Designing a nanobody against thiol-disulfide oxidoreductase DCC

Target, thiol-disulfide oxidoreductase DCC from Gammaproteobacteria: MGNNNKKTIKVYYNSACPVCNAGIKNQKSKMANCEIDWKDVHTQLGIHNEVSPDLEFVRKRLHAVNEKGEIKVGIEAFEVIWRHSPNEHWKAKLISLPIIKQISIFLYNTFAWFLYKWNLRKHHW

Starting nanobody, numbered sequentially along its chain: DVQLQASGGGSVQAGGSLRLSCVASQNIADFNAVGWYRQVPGSQRERVALIAQEYIDYAGSVEGRFTISRDNAKNSIYLQMNNLKPEDSAVYYCRAFRGVQYWGQGTQVTVSS

Here is the predicted structure of the unmutated complex.
Amino acid sequence: MGNNNKKTIKVYYNSACPVCNAGIKNQKSKMANCEIDWKDVHTQLGIHNEVSPDLEFVRKRLHAVNEKGEIKVGIEAFEVIWRHSPNEHWKAKLISLPIIKQISIFLYNTFAWFLYKWNLRKHHW
Amino acid sequence: DVQLQASGGGSVQAGGSLRLSCVASQNIADFNAVGWYRQVPGSQRERVALIAQEYIDYAGSVEGRFTISRDNAKNSIYLQMNNLKPEDSAVYYCRAFRGVQYWGQGTQVTVSS
């Protein structure tokens, strides 16, 4: 470890989505370390520019920057988080399998689409 | 630095099709996101379509009618626009992202009734 004071990964989420915010709060409770720099695109204006050209897309899909500095989106962002969660490494391994990954992408895209439409209907941002 | 050259705009009747192309001066496989934006005079640029890794996202107004794609071998990003409507008339810009934003020059699309 070349830098003990540096967070290993970054996660970009939208706290204006109540479902997403609740999911992030639950995930934080599972991870009692300082490895993740949680970045809220709702409260930190312009922070999305670190990972995407489009704020609305960051609101639609979870973004993360892994330990190598690579930007990961959607299911791959969850994989990054789960690799750094003590009791969730099995989830990271599972969604890395080719067939399971494709199924997970489909399910995630479907869920995220409905959730995004719901948030817009409710005017959460 | 990265240069983006957009082409393929023109005039077409409603219901018609156009295909926009954008050629990058560097390898587009290294970009985290590539996409198309459009601007109507007096308005801000709006996202039309975006590819980020294996995710593709469309504006609701064009979903089902437009298809974004890329060809890494040709360093090109395409927008196939079908069933065009007069409200699709705008200047279309390609955009790329790799920690920094890059914009192409616009190409005019005009759809007549």

Every structure and outcome here comes from computation, with no laboratory measurement behind it.

1. Problem: Is E54L+Q101M predicted to bind better than, worse than, or the same as the starting design, our first incumbent? Solution: Far worse. In the incumbent, E54 in CDR2 lies near the target's similarly charged E76, and Q101 in CDR3 rests on target P53. Leucine removes the like charge, yet the variant cannot be placed reliably on the target. Either mutation could be responsible.

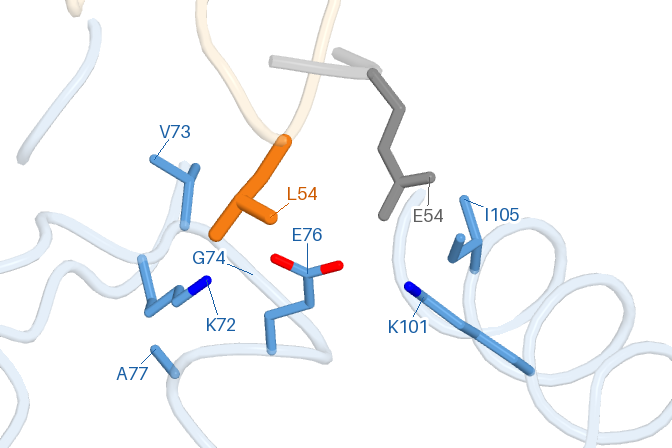
E54L is overlaid on the earlier pose near target E76, K101 and I105, with the old side chain gray, the new one orange and target residues blue. The close-ups each come from a single predicted structure, whose polar contacts are dashed; the discussion ignores those that don't recur across predictions.

2. Problem: What is the predicted binding consequence of E54W? Solution: Greatly reduced binding, with no dependable pose. This mutation also removes the negative charge beside target E76, so that alone is not enough. A bulky, largely nonpolar ring may be a poor match for a site bordered by the target's charged E76 and K101.

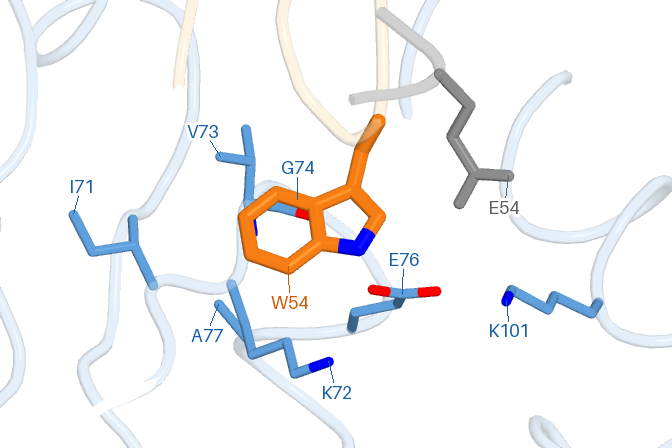
E54W is overlaid on the earlier pose near target K72, E76 and K101.

3. Problem: What is the expected binding outcome of Q101V? Solution: Probably much diminished binding. Valine replaces the flexible, polar glutamine that lies against target P53 with a short, branched side chain. That shape may suit CDR3 poorly, but there is no trustworthy pose to show why.

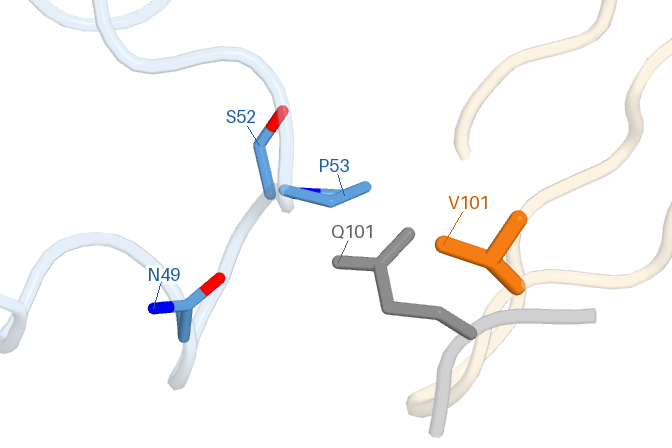
Q101V is shown with target N49, S52 and P53.

4. Problem: Is Q53Y a good idea or a bad idea for binding? Solution: A bad idea; predicted binding drops sharply. The binder's Q53, in CDR2, hydrogen-bonds to the backbone of target I71 and V73 and also leans on V73. The variant finds no convincing placement, perhaps because a rigid aromatic ring cannot reproduce the bonds of a slim amide.

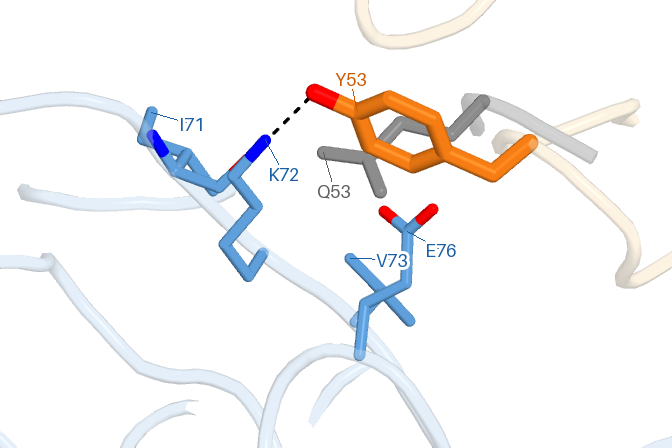
Q53Y is shown with target I71, K72, V73 and E76.

5. Problem: Does Y55S+Y58R push predicted affinity up or down? Solution: Far down, and the pose becomes uncertain. These CDR2 tyrosines have very different roles. Y55 nestles among target F57, R61, V73, G74 and N109 and hydrogen-bonds to the backbone of target I75, whereas Y58 only grazes target K60. Serine is probably too short to fill the Y55 pocket, though the pair does not isolate that effect.

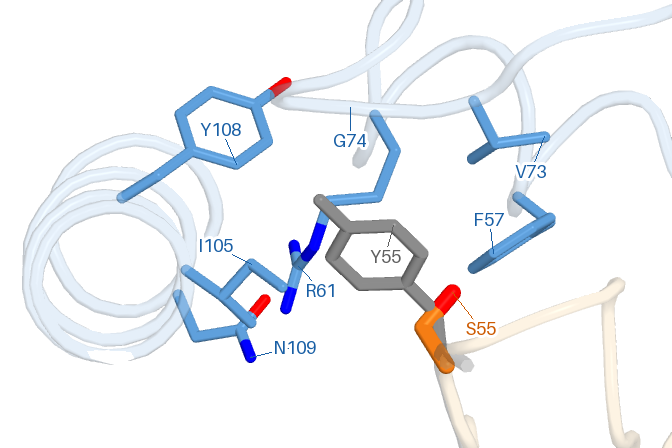
Y55S is overlaid on the earlier pose among target F57, R61, V73 and N109.

6. Problem: Should Y58R alone go into an affinity-maturation round? Solution: No; it is predicted to undermine binding and gives no reliable pose. Arginine may be repelled by target K60, although the tyrosine's faint contact offers little evidence. The loss is smaller than with Y55S+Y58R, suggesting that Y55S does harm of its own.

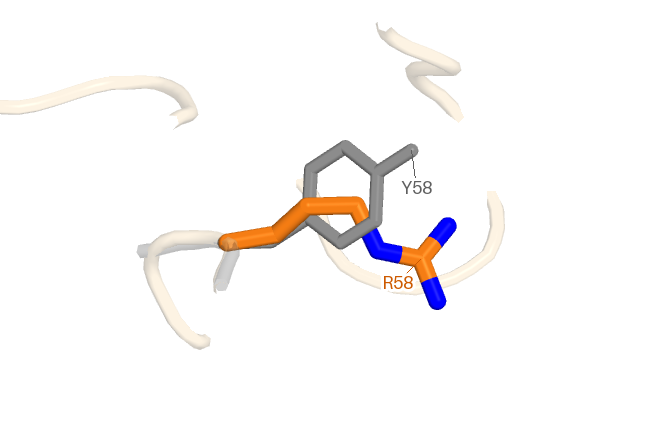
Y58R is overlaid on the earlier pose, with no target residue near enough to draw.

7. Problem: Is F97H+Q101W predicted to bind better than, worse than, or the same as the incumbent? Solution: Far worse. In CDR3, F97 lies across target N49, V51, S52 and P53, and Q101 shares the proline. Histidine offers a smaller, more polar ring, and tryptophan may crowd the loop. Without a settled pose, both explanations remain guesses.

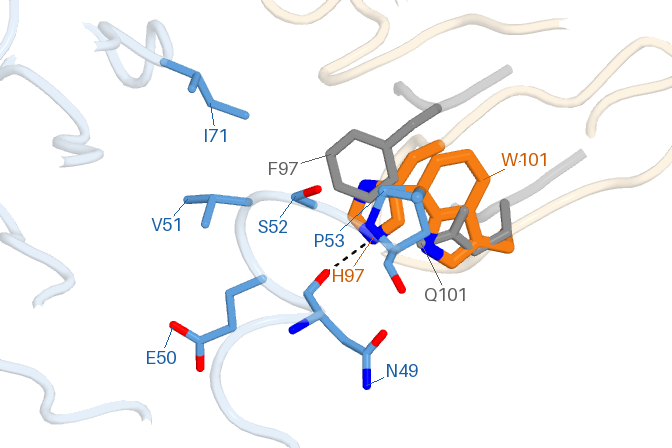
F97H+Q101W is shown with target N49 through P53 and I71.

8. Problem: What is the predicted binding consequence of Q53I? Solution: Greatly reduced binding, again without a credible placement. An isoleucine side chain cannot hydrogen-bond to the backbone of target I71 or V73. Since aromatic and aliphatic replacements both fare badly, the glutamine's amide appears to be what matters.

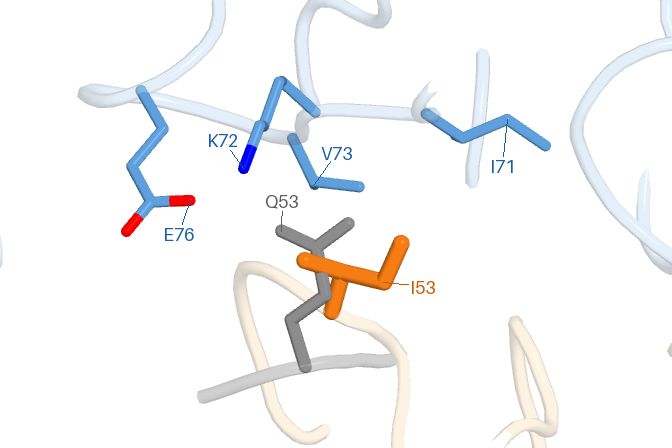
Q53I is overlaid on the earlier pose beside target I71, K72 and V73.

9. Problem: What is the expected binding outcome of F97W+Q101E? Solution: Probably much improved binding, and this variant becomes the incumbent. The binder's W97 keeps target V51, S52 and P53, gives up N49, and reaches E50 and I71. The binder's E101 has no consistent partner, and its R95 loses a hydrogen bond to the backbone of target P53. The broader ring plausibly covers more nonpolar surface, but neither mutation is tested alone, so the credit belongs to the pair.

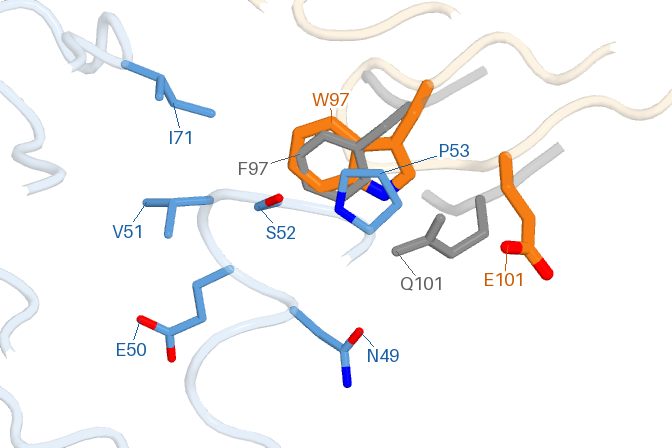
F97W+Q101E is shown with target N49 through P53 and I71.

10. Problem: Is Y55W+D57R a good idea or a bad idea for binding? Solution: A bad idea; modelled binding falls steeply, and no clear pose emerges. In the incumbent's CDR2, Y55 fills its pocket, now also touching target I105 and Y108, while D57 rests on target F57 and forms a salt bridge with target K60. Arginine would turn that attraction into repulsion, and tryptophan may strain the pocket.

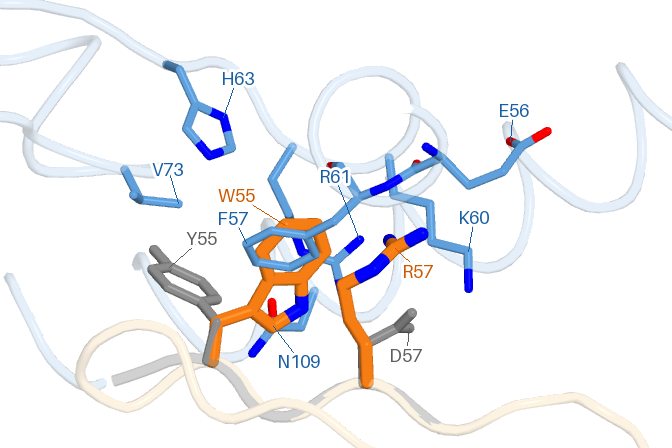
Y55W+D57R is overlaid on the earlier pose near target F57, K60, R61 and N109.

11. Problem: Does A33Q push predicted affinity up or down? Solution: Up, so it joins the incumbent. In CDR1, A33 simply touches target P53. Glutamine preserves that contact and adds a hydrogen bond to target S52, while the binder's L50 gains contact with target D54. The longer side chain seems to reach a polar partner that alanine cannot use.

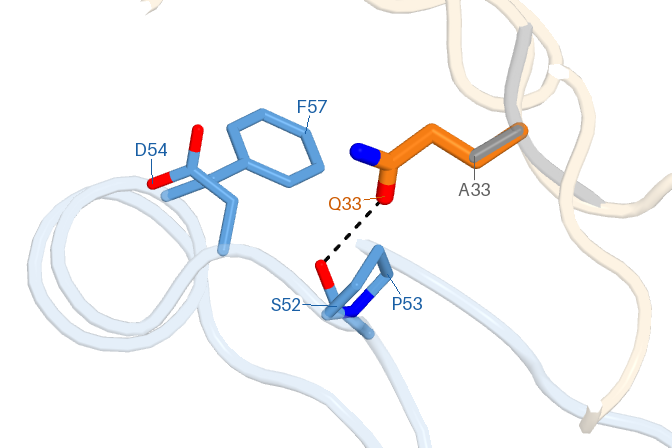
A33Q is shown with target S52, P53, D54 and F57.

12. Problem: Should N32Y+Y55L go into an affinity-maturation round? Solution: No; the pair is predicted to weaken binding. In CDR1, Y32 settles against target I71, which N32 only brushes. But L55 retains just target F57 and R61, losing the rest of the pocket and the bond to target I75. The binder's Q53 also loses its bond to target V73, its L50 leaves target D54, and its Q33 trades target P53 for F57. An underfilled pocket probably outweighs any gain at position 32.

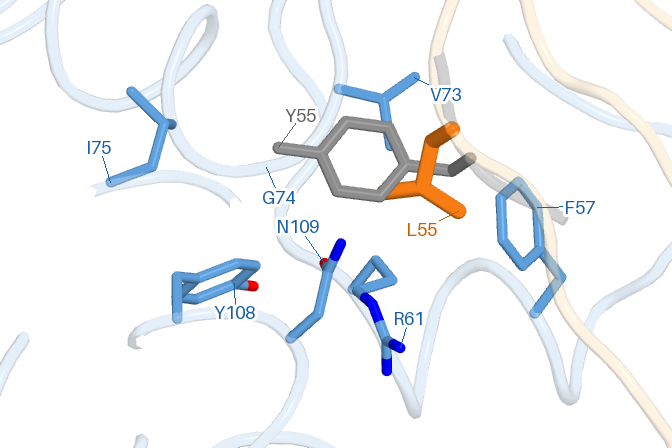
Y55L is shown with target F57, R61, V73, I75 and Y108.

13. Problem: Is Y55W alone predicted to bind better than, worse than, or the same as the incumbent? Solution: Far worse. Tryptophan still touches most of the pocket, but loses target F57 and bonds to the backbone of target V73 instead of I75. The binder's Q53 loses both its bond and its packing with target V73, and its Q33 leaves target P53. The larger ring appears to fit only at its neighbours' expense.

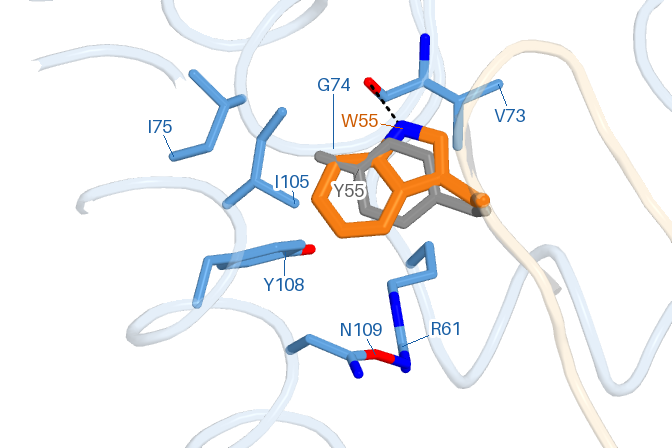
Y55W is shown with target R61, V73, I75, I105 and Y108.

14. Problem: What is the predicted binding consequence of E54Q+R95K? Solution: Enhanced binding, and both mutations are kept. The incumbent's E54 has a salt bridge with target K101 but sits near the negative target E76. Neutral Q54 gives up the bridge, hydrogen-bonds to target E76 and Q102, and touches target I105. In CDR3, K95 only skims target P53, where R95 makes fuller contact, and W97 loses target E50. Exchanging repulsion for hydrogen bonds, which the side chain of leucine cannot make and that of tryptophan makes less readily, may explain the gain, though E54Q is not tested alone.

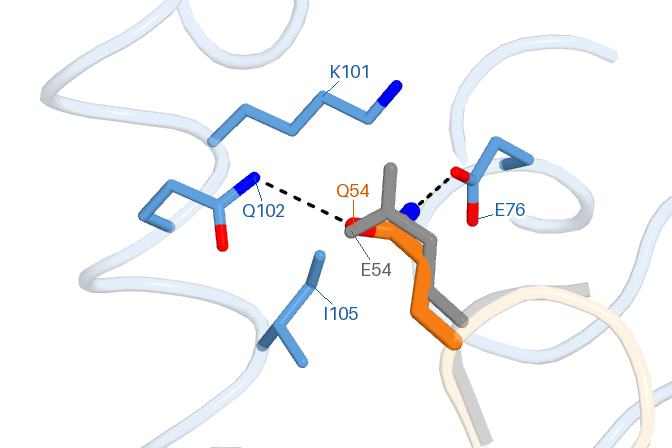
E54Q is shown with target E76, K101, Q102 and I105.

15. Problem: What is the expected binding outcome of V34T? Solution: Probably unchanged binding, so the incumbent keeps its valine. Neither of these similarly shaped side chains makes lasting contact with the target from this CDR1 position. The binder's W97 regains target E50, with no evident benefit.

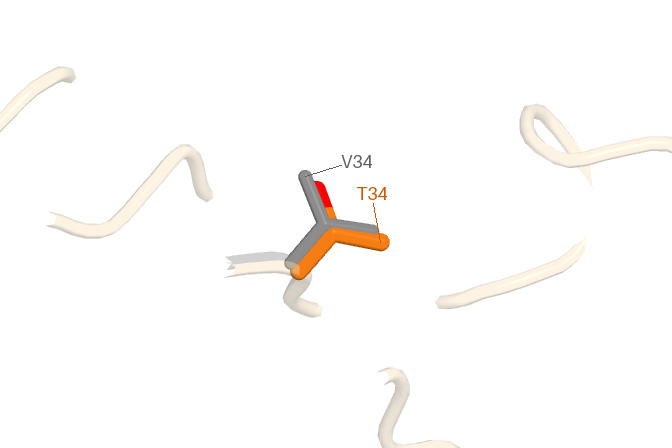
V34T is shown, with no target residue near enough to draw.

16. Problem: Is Q53Y+D57S a good idea or a bad idea for binding? Solution: A bad idea; predicted binding drops sharply, leaving no reliable pose. The pair removes both the amide that bonds to target I71 and V73 and the charge that pairs with target K60. Q53Y alone is already very damaging in the starting design, so the share due to D57S is unknown.

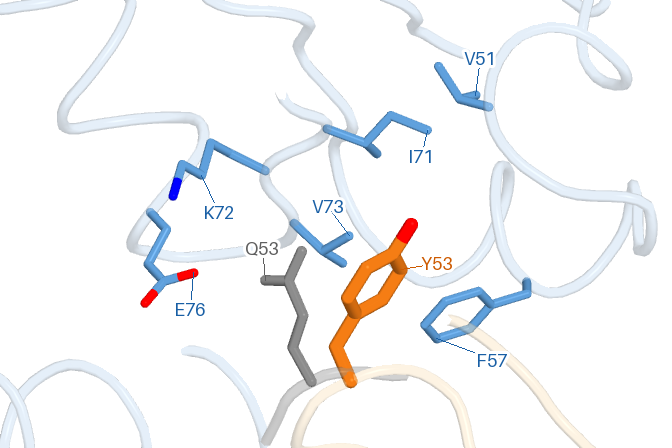
Q53Y is shown with target V51, F57, I71 and V73.

The best design carries A33Q+E54Q+R95K+F97W+Q101E, has a confidently modelled interface, and is predicted to bind far better than the start.

Final sequence: DVQLQASGGGSVQAGGSLRLSCVASQNIADFNQVGWYRQVPGSQRERVALIAQQYIDYAGSVEGRFTISRDNAKNSIYLQMNNLKPEDSAVYYCKAWRGVEYWGQGTQVTVSS

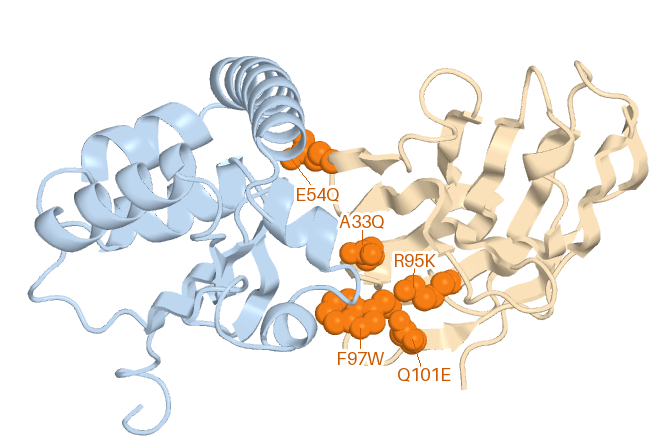
The whole final complex shows the target in pale blue, the binder in pale orange and the side chains that differ from the start as orange spheres.

The predictions favor a binder anchored by CDR2. Position 53 wants glutamine for the target backbone at I71 and V73, and position 55 wants tyrosine, which fills the pocket around target F57 and Y108 while bonding to I75. A neutral amide at 54 seems to suit target E76 and Q102, and aspartate at 57 complements target K60. Outside CDR2, they favor glutamine at 33 for target S52, and tryptophan at 97 across target V51 to P53 and I71, paired with glutamate at 101, which touches target P53 in the final model. Framework salt bridges from binder R47 and E63 to target D54 and K117, respectively, are present but untested.

The predictions argue against replacing binder Q53, shrinking or enlarging Y55, and placing a large nonpolar residue at 54, arginine at 58 or valine at 101. Removing the acid at 57 also looks risky, although that evidence comes only from paired mutations.